# Designing an antibody Fv against an MmcQ-like protein

The target is an MmcQ-like protein from Caulobacter mirabilis: MTNSARSPRVVMVRSDPSGSRLEPRNEGPPMTHADIRALALSLPEAEELPHFDRPSFRVRGKIFITLPPSKDGRDLVVLKLPPIVKESLQQTDPDAIVSLGAWEKPGSGWTQLDIGRMDSETLADLVRLAWRQVAPKRLIAGRANDRDL

The starting Fv, numbered sequentially along each chain: VH: DVQLQESGPSLVKPSQTLSLTCSVTGDSITSTDWSWIRKFPGNRLEYMGFVYSDGTVNYNPSLKSRISITRDTSKNQYYLDLNSVTTEDTATYYCANGGLNYWGQGTLVTVSA VL: DIVLTQSPATLSVTPGNSVSLSCRASQSIDDFLHWYQQKSHESPRLLIKYADELESGIPSRFSGSGSGTDFTLSINSVETEDFGMYFCQQDISWPMTFGGGTKLEIK

Co-folded model of the target and the binder:
Amino acid sequence: MTNSARSPRVVMVRSDPSGSRLEPRNEGPPMTHADIRALALSLPEAEELPHFDRPSFRVRGKIFITLPPSKDGRDLVVLKLPPIVKESLQQTDPDAIVSLGAWEKPGSGWTQLDIGRMDSETLADLVRLAWRQVAPKRLIAGRANDRDL
Amino acid sequence: DVQLQESGPSLVKPSQTLSLTCSVTGDSITSTDWSWIRKFPGNRLEYMGFVYSDGTVNYNPSLKSRISITRDTSKNQYYLDLNSVTTEDTATYYCANGGLNYWGQGTLVTVSA
Amino acid sequence: DIVLTQSPATLSVTPGNSVSLSCRASQSIDDFLHWYQQKSHESPRLLIKYADELESGIPSRFSGSGSGTDFTLSINSVETEDFGMYFCQQDISWPMTFGGGTKLEIK
């Protein structure tokens, strides 16, 4: 069961122009920049600081999330993820991945996502995972239940 | 707010190494990627290279092995070294952030005997 | 390397009129095309990112359009402070490249 097992979810089947049957998906309202901001700031020692033209979220100066300006009416997020997680998202959510172009570093976990194309529970888990990439080990070790993050 | 400032010599002799410093204030240089760009006489711009937030580098192949970009995180500075310069390296040199929306004011370097 | 070809090389305009500047890429760059203004004795200034997204603080008389290989910067009702050089730049692939520029000058 997922972290939301007590709340039944509306299962939506997306239309597919090819005519093939699509698998059911977990659909909630997409997260917003405000939702991501609130979640990021709820994490231990997380601080918001300006990063050029966008907000950044940091633990002891180390960025784990930035919120780029909207692109083509789409809200974006950049997260520091483990490289294997980025590779998994490229397979499972390819339409949510937004290329960093020439700034892509092979083997890097820095990942830009179209928020509107991400399942909100999955994106929330990715926010917490990004925090883990920069958080001191003592903050991680002191957490008996990651649900509270 | 983030500010960038280039510094270094304005005159370099052919065959020497051109060395420039970019001083960054307002944020740590480990927070993002940082670039060197130059503008030749005649308004041609060339993107020379950049350093990633983790300290690794990416160089324009046109500069081959002549270019080196390094940084000193304790001074919040990053550097350009361009070896074996010729008069063709005369240009205004700029440092900038990865998004190229924050630039230094530029420094003219003349390569002349 | 991806070549960006800007045209015209020079564009003379009377203030109050509108203009369009062209940038064409040698291969598709999707929307990874950015526009810069550079006035005499100044550093380049980002105007438009990702083909059509206005940078914060840039007047709304500037706009961009296009995707793929053909891009346009438009300036509605040119003002005297708009004269100078305009460059397009791509960052879809390394090395990042700039166009040769368009000089916008008073007619």

All structures and binding effects here are computed, not measured.

## 1. VH 50 and VL 53

Can a variant with F to S at VH 50 and E to R at VL 53 out-bind the starting baseline?

Prediction: No, it falls short. Serine gives up the CDR-H2 ring that packs on target W103. Arginine might suit target D72, but could repel neighbouring K71. The variant's pose is uncertain, so neither explanation can be checked.

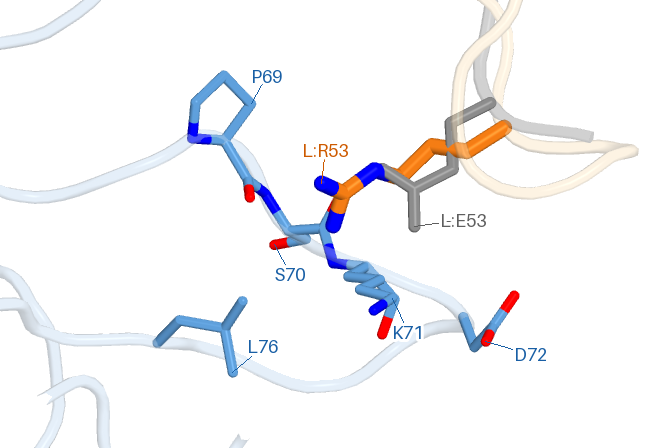
E to R at VL 53, overlaid on the baseline pose near target K71 and D72, with old side chains gray, new orange and target blue. These views use one predicted model apiece and draw its polar contacts as dashes; a bond that most other predictions lack is treated as absent in the text.

## 2. VH 27 and 102

Is D to Y at VH 27, with Y to F at VH 102, worth pursuing?

Prediction: No, it binds worse. In CDR-H1, VH D27 hydrogen-bonds to target H51 and forms a salt bridge with R58, which neutral tyrosine cannot reproduce. VH 102, against target F52, loses only a hydroxyl. The charge is the likelier cause, though no reliable pose emerges.

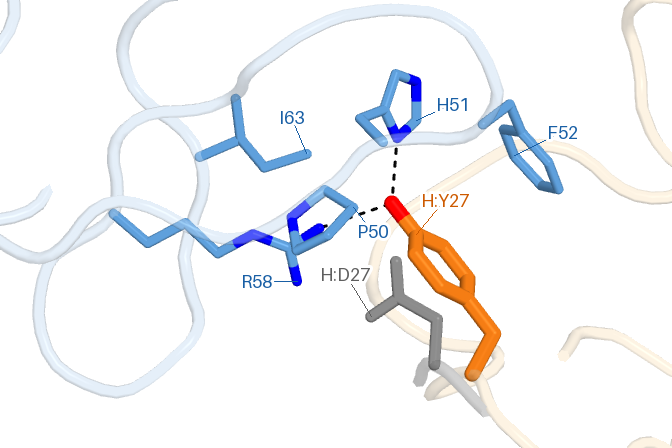
D to Y at VH 27, near target H51 and R58.

## 3. VH 50 and 52

How does F to M at VH 50, with Y to N at VH 52, look for binding?

Prediction: Poor; binding deteriorates sharply. Baseline VH Y52 hydrogen-bonds to the target's E104 backbone and rests against K105. Removing both CDR-H2 rings plausibly strips support from this loop, but the new contacts are unresolved.

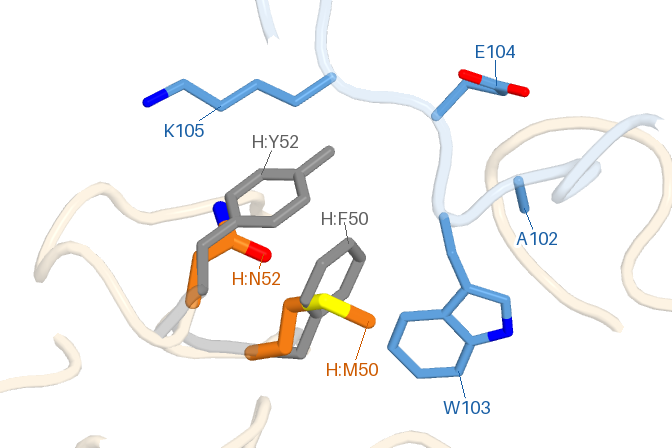
Both substitutions overlaid on the baseline pose, near target W103, E104 and K105.

## 4. VH 27 and VL 50

Up, down or flat: how does D to R at VH 27, with Y to F at VL 50, affect binding?

Prediction: Down, steeply. Arginine puts positive charge where aspartate pairs with target R58, inviting repulsion. VL 50, which lies against target K71, stays aromatic. Charge reversal is the natural suspect, without a dependable pose to confirm it.

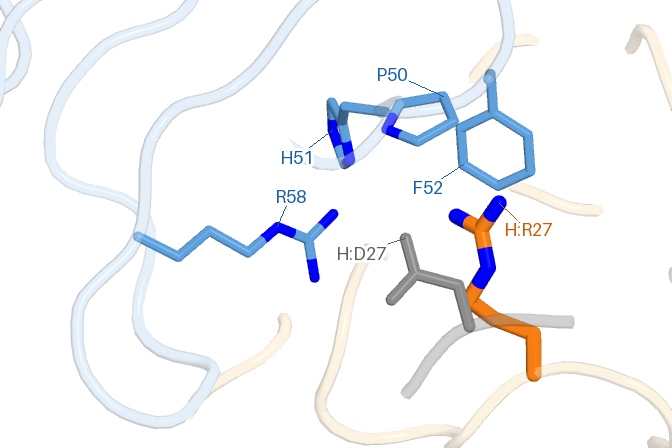
D to R at VH 27, near target H51 and R58.

## 5. VH 31, 32, 50 and 102

Does combining S to T at VH 31, T to K at 32, F to L at 50 and Y to Q at 102 damage binding?

Prediction: It does, badly. VH S31 only grazes the target, but VH T32 sits against target H51 and F52, where a long lysine may not fit. The rings facing target W103 and F52 also disappear. No convincing pose separates these effects.

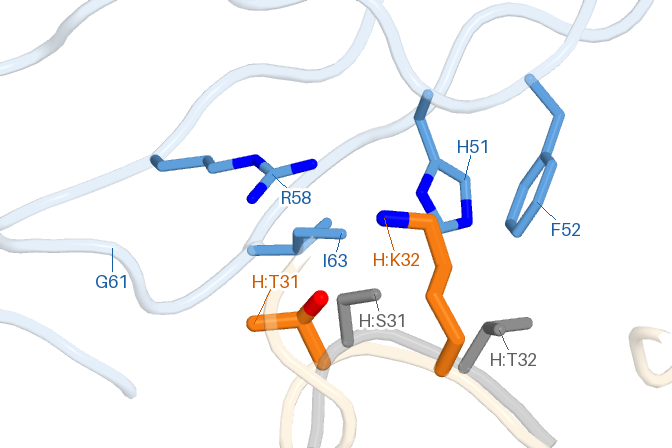
The VH 31 and 32 substitutions overlaid on the baseline pose, near target H51, F52 and R58.

## 6. VH 52, 56, 98 and 102

What would you anticipate from Y to I at VH 52, T to Y at 56, G to S at 98 and Y to F at 102?

Prediction: A large decline in binding. VH Y52 and T56 flank target K105, with threonine hydrogen-bonding to it, and reshaping both may spoil that fit. VH G98 merely brushes target W103. The pose is doubtful, and the blame cannot be assigned.

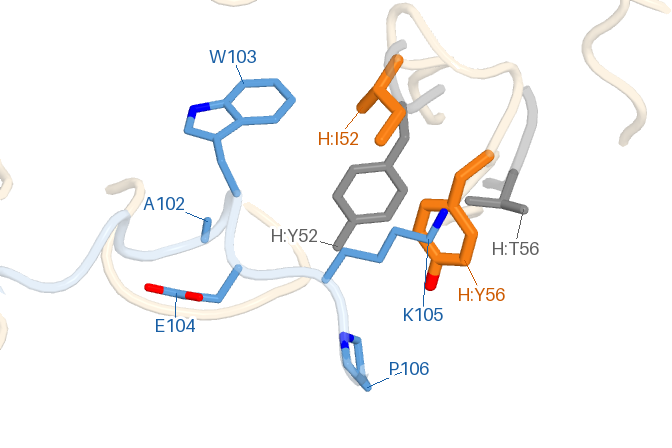
Y to I at VH 52 and T to Y at VH 56, near target E104 and K105.

## 7. VH 102 and VL 49

Can Y to L at VH 102, with K to V at VL 49, out-bind the baseline?

Prediction: No, it falls far short. Framework residue VL K49 forms a salt bridge with target D53 and touches P69. Valine lacks its charge and reach, while leucine removes a ring from beside target F52. Either could matter; the pose is unsettled.

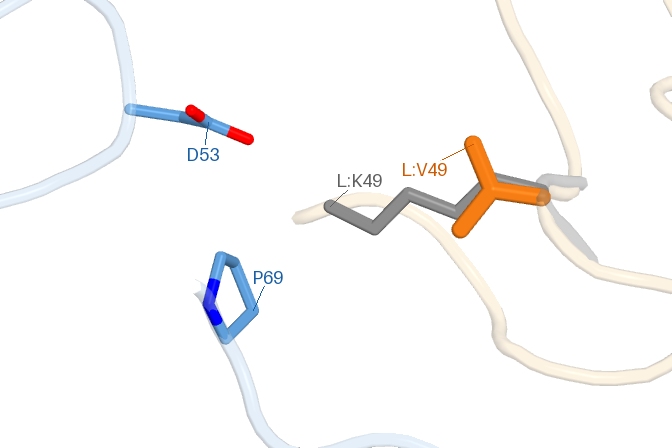
K to V at VL 49, overlaid on the baseline pose near target D53 and P69.

## 8. VH 50 and 54

Is F to W at VH 50, with D to N at VH 54, worth pursuing?

Prediction: No, it binds far worse. Asparagine cannot keep VH D54's salt bridge with target K105, and tryptophan may crowd target W103. Again no trustworthy pose emerges, and the baseline remains the starting design.

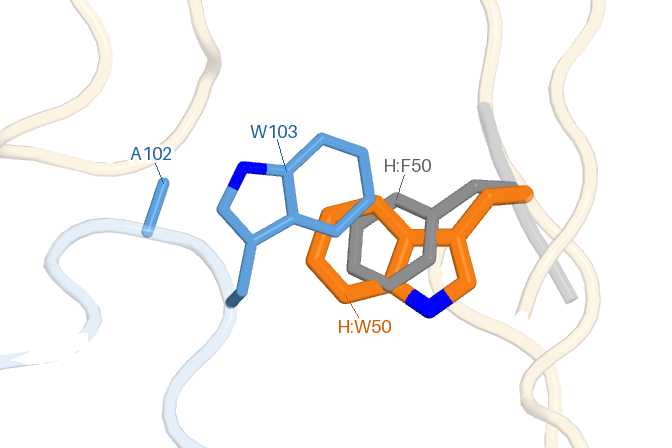
F to W at VH 50, overlaid on the baseline pose near target A102 and W103.

## 9. VH 52

How does Y to W at VH 52 look for binding?

Prediction: Promising; binding improves. Tryptophan gives up the hydrogen bond to target E104 but packs against both W103 and K105. Elsewhere, VL F32 gains contact with target L100, while VH D27 loses its bond to H51 and VH T56 its packing on K105. Broad aromatic coverage seems to outweigh these losses, consistent with the setbacks involving asparagine and isoleucine here. This becomes the baseline.

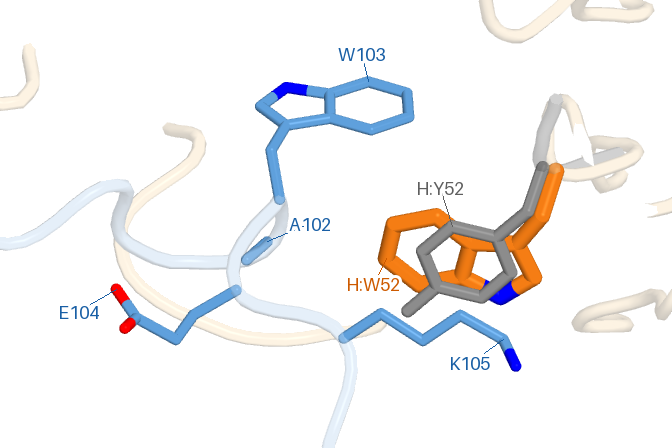
Y to W at VH 52, near target W103, E104 and K105.

## 10. VH 31 and 53

Up, down or flat: how does S to N at VH 31, with S to D at VH 53, affect binding?

Prediction: Up. Neither serine grips the target. VH N31 hydrogen-bonds to the backbone of target G61 and I63 and packs on I63, while VH D53 hydrogen-bonds to target W110. Slightly longer polar side chains apparently reach unused partners. Both carry forward.

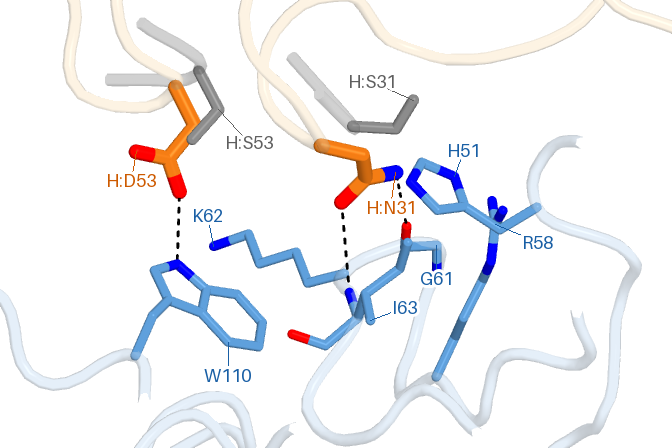
The VH 31 and 53 substitutions, near target G61, I63 and W110.

## 11. VH 100 and VL 92

Does L to Y at VH 100, with I to Y at VL 92, damage binding?

Prediction: It doesn't; binding improves. In CDR-H3, leucine makes no lasting contact, whereas VH Y100 packs against and hydrogen-bonds to target W103. The VH G98 backbone also bonds to W103. VL 92 simply keeps its backbone bond to target A102. The contacts point to VH Y100, but it is not tested alone. Both join the baseline.

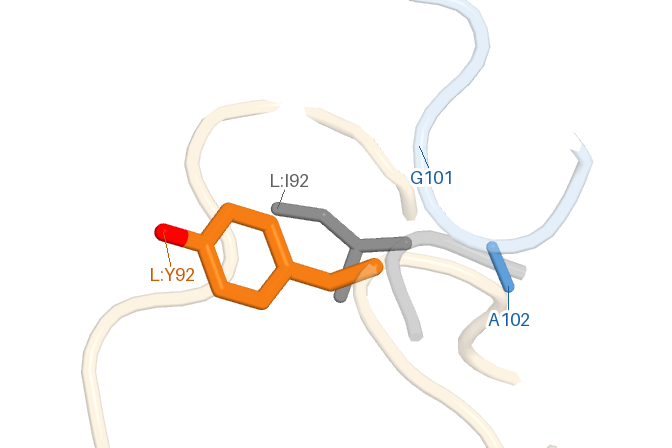
I to Y at VL 92, near target G101 and A102.

## 12. VH 32, 33 and 98, and VL 91

What would you anticipate from T to S at VH 32, D to N at VH 33, G to L at VH 98 and D to F at VL 91?

Prediction: An improvement in binding. VH Y100 leaves target W103 to pack on H51, F52 and R54. VH N33 still touches W103, and VL F91 retains the backbone bond to target A102. However, VH 32 loosens from H51 and F52, VH W34 loses F52, and VH 98 loses its bond to W103. The repositioned tyrosine may compensate, though no single substitution earns the credit. All four carry forward.

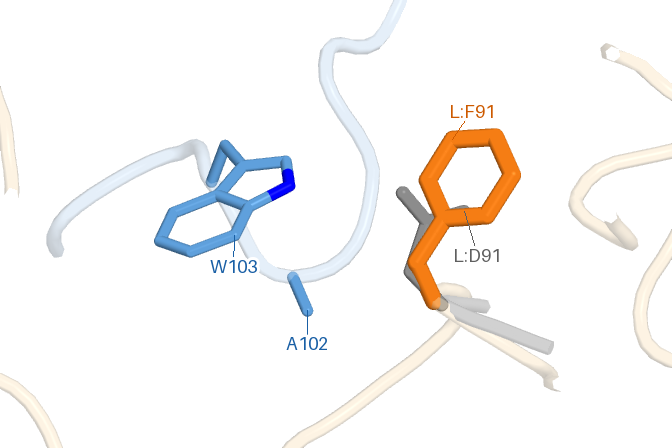
D to F at VL 91, near target A102 and W103.

## 13. VH 99 and VL 91

Can G to P at VH 99, with F to D at VL 91, out-bind the baseline?

Prediction: No, it roughly ties. Proline turns a glancing contact with target W103 into packing, and aspartate adds packing and a hydrogen bond there. These extra contacts do not explain the tie. The baseline stands.

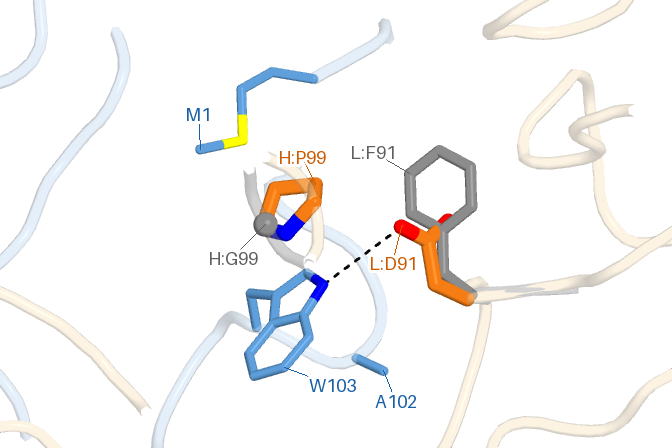
The VL 91 and VH 99 substitutions, near target A102 and W103.

## 14. VL 91 and 96

Is F to D at VL 91, with M to L at VL 96, worth pursuing?

Prediction: No, it binds worse. Aspartate again engages target W103, but in this CDR-L3 pairing, leucine touches only W103 where methionine also reaches A102. Methionine's flexible length may matter, although neither change is isolated. The baseline stands.

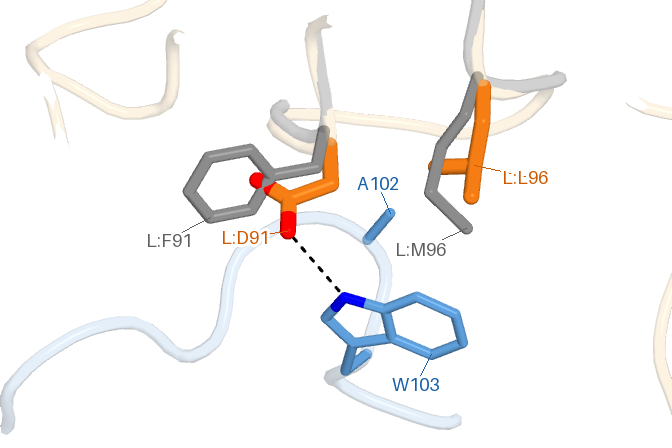
The VL 91 and 96 substitutions, near target A102 and W103.

## What the target favors

Variant 12 is the best design, with a confidently modelled interface and far better predicted binding than the start: VH: DVQLQESGPSLVKPSQTLSLTCSVTGDSITNSNWSWIRKFPGNRLEYMGFVWDDGTVNYNPSLKSRISITRDTSKNQYYLDLNSVTTEDTATYYCANLGYNYWGQGTLVTVSA VL: DIVLTQSPATLSVTPGNSVSLSCRASQSIDDFLHWYQQKSHESPRLLIKYADELESGIPSRFSGSGSGTDFTLSINSVETEDFGMYFCQQFYSWPMTFGGGTKLEIK

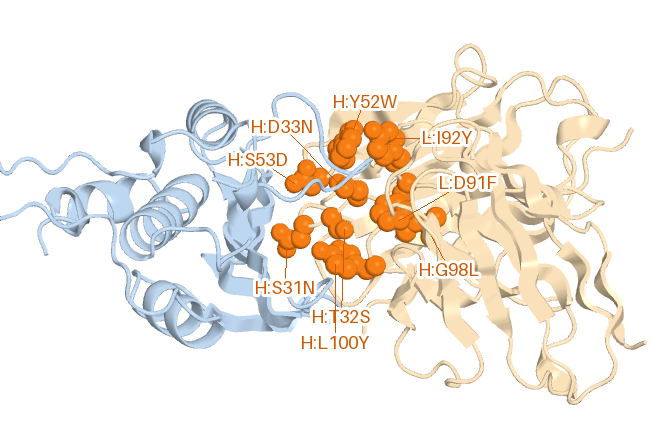
The final complex, with target pale blue, binder pale orange and substituted side chains as orange spheres.

The predictions favor aromatic cover on two patches: VH F50 and W52 against target W103, and VH Y100 and Y102 against target F52. VL M96 adds flexible packing on target A102 and W103, while VL 91 and 92 hold A102 through their backbones.

Around these patches, they favor acids facing the target's basic residues: VH D27 with R58, VH D54 with K105, and VL D31 with K71. Short polar side chains, VH N31 and D53, reach the target's G61 backbone and W110.

They disfavor variants that remove the VH 27 or 54 charge, replace VH F50 or VL K49, or take the ring from VH 52 or 102. These warnings come from combined substitutions with uncertain poses; only tryptophan at VH 52 has a predicted benefit demonstrated on its own.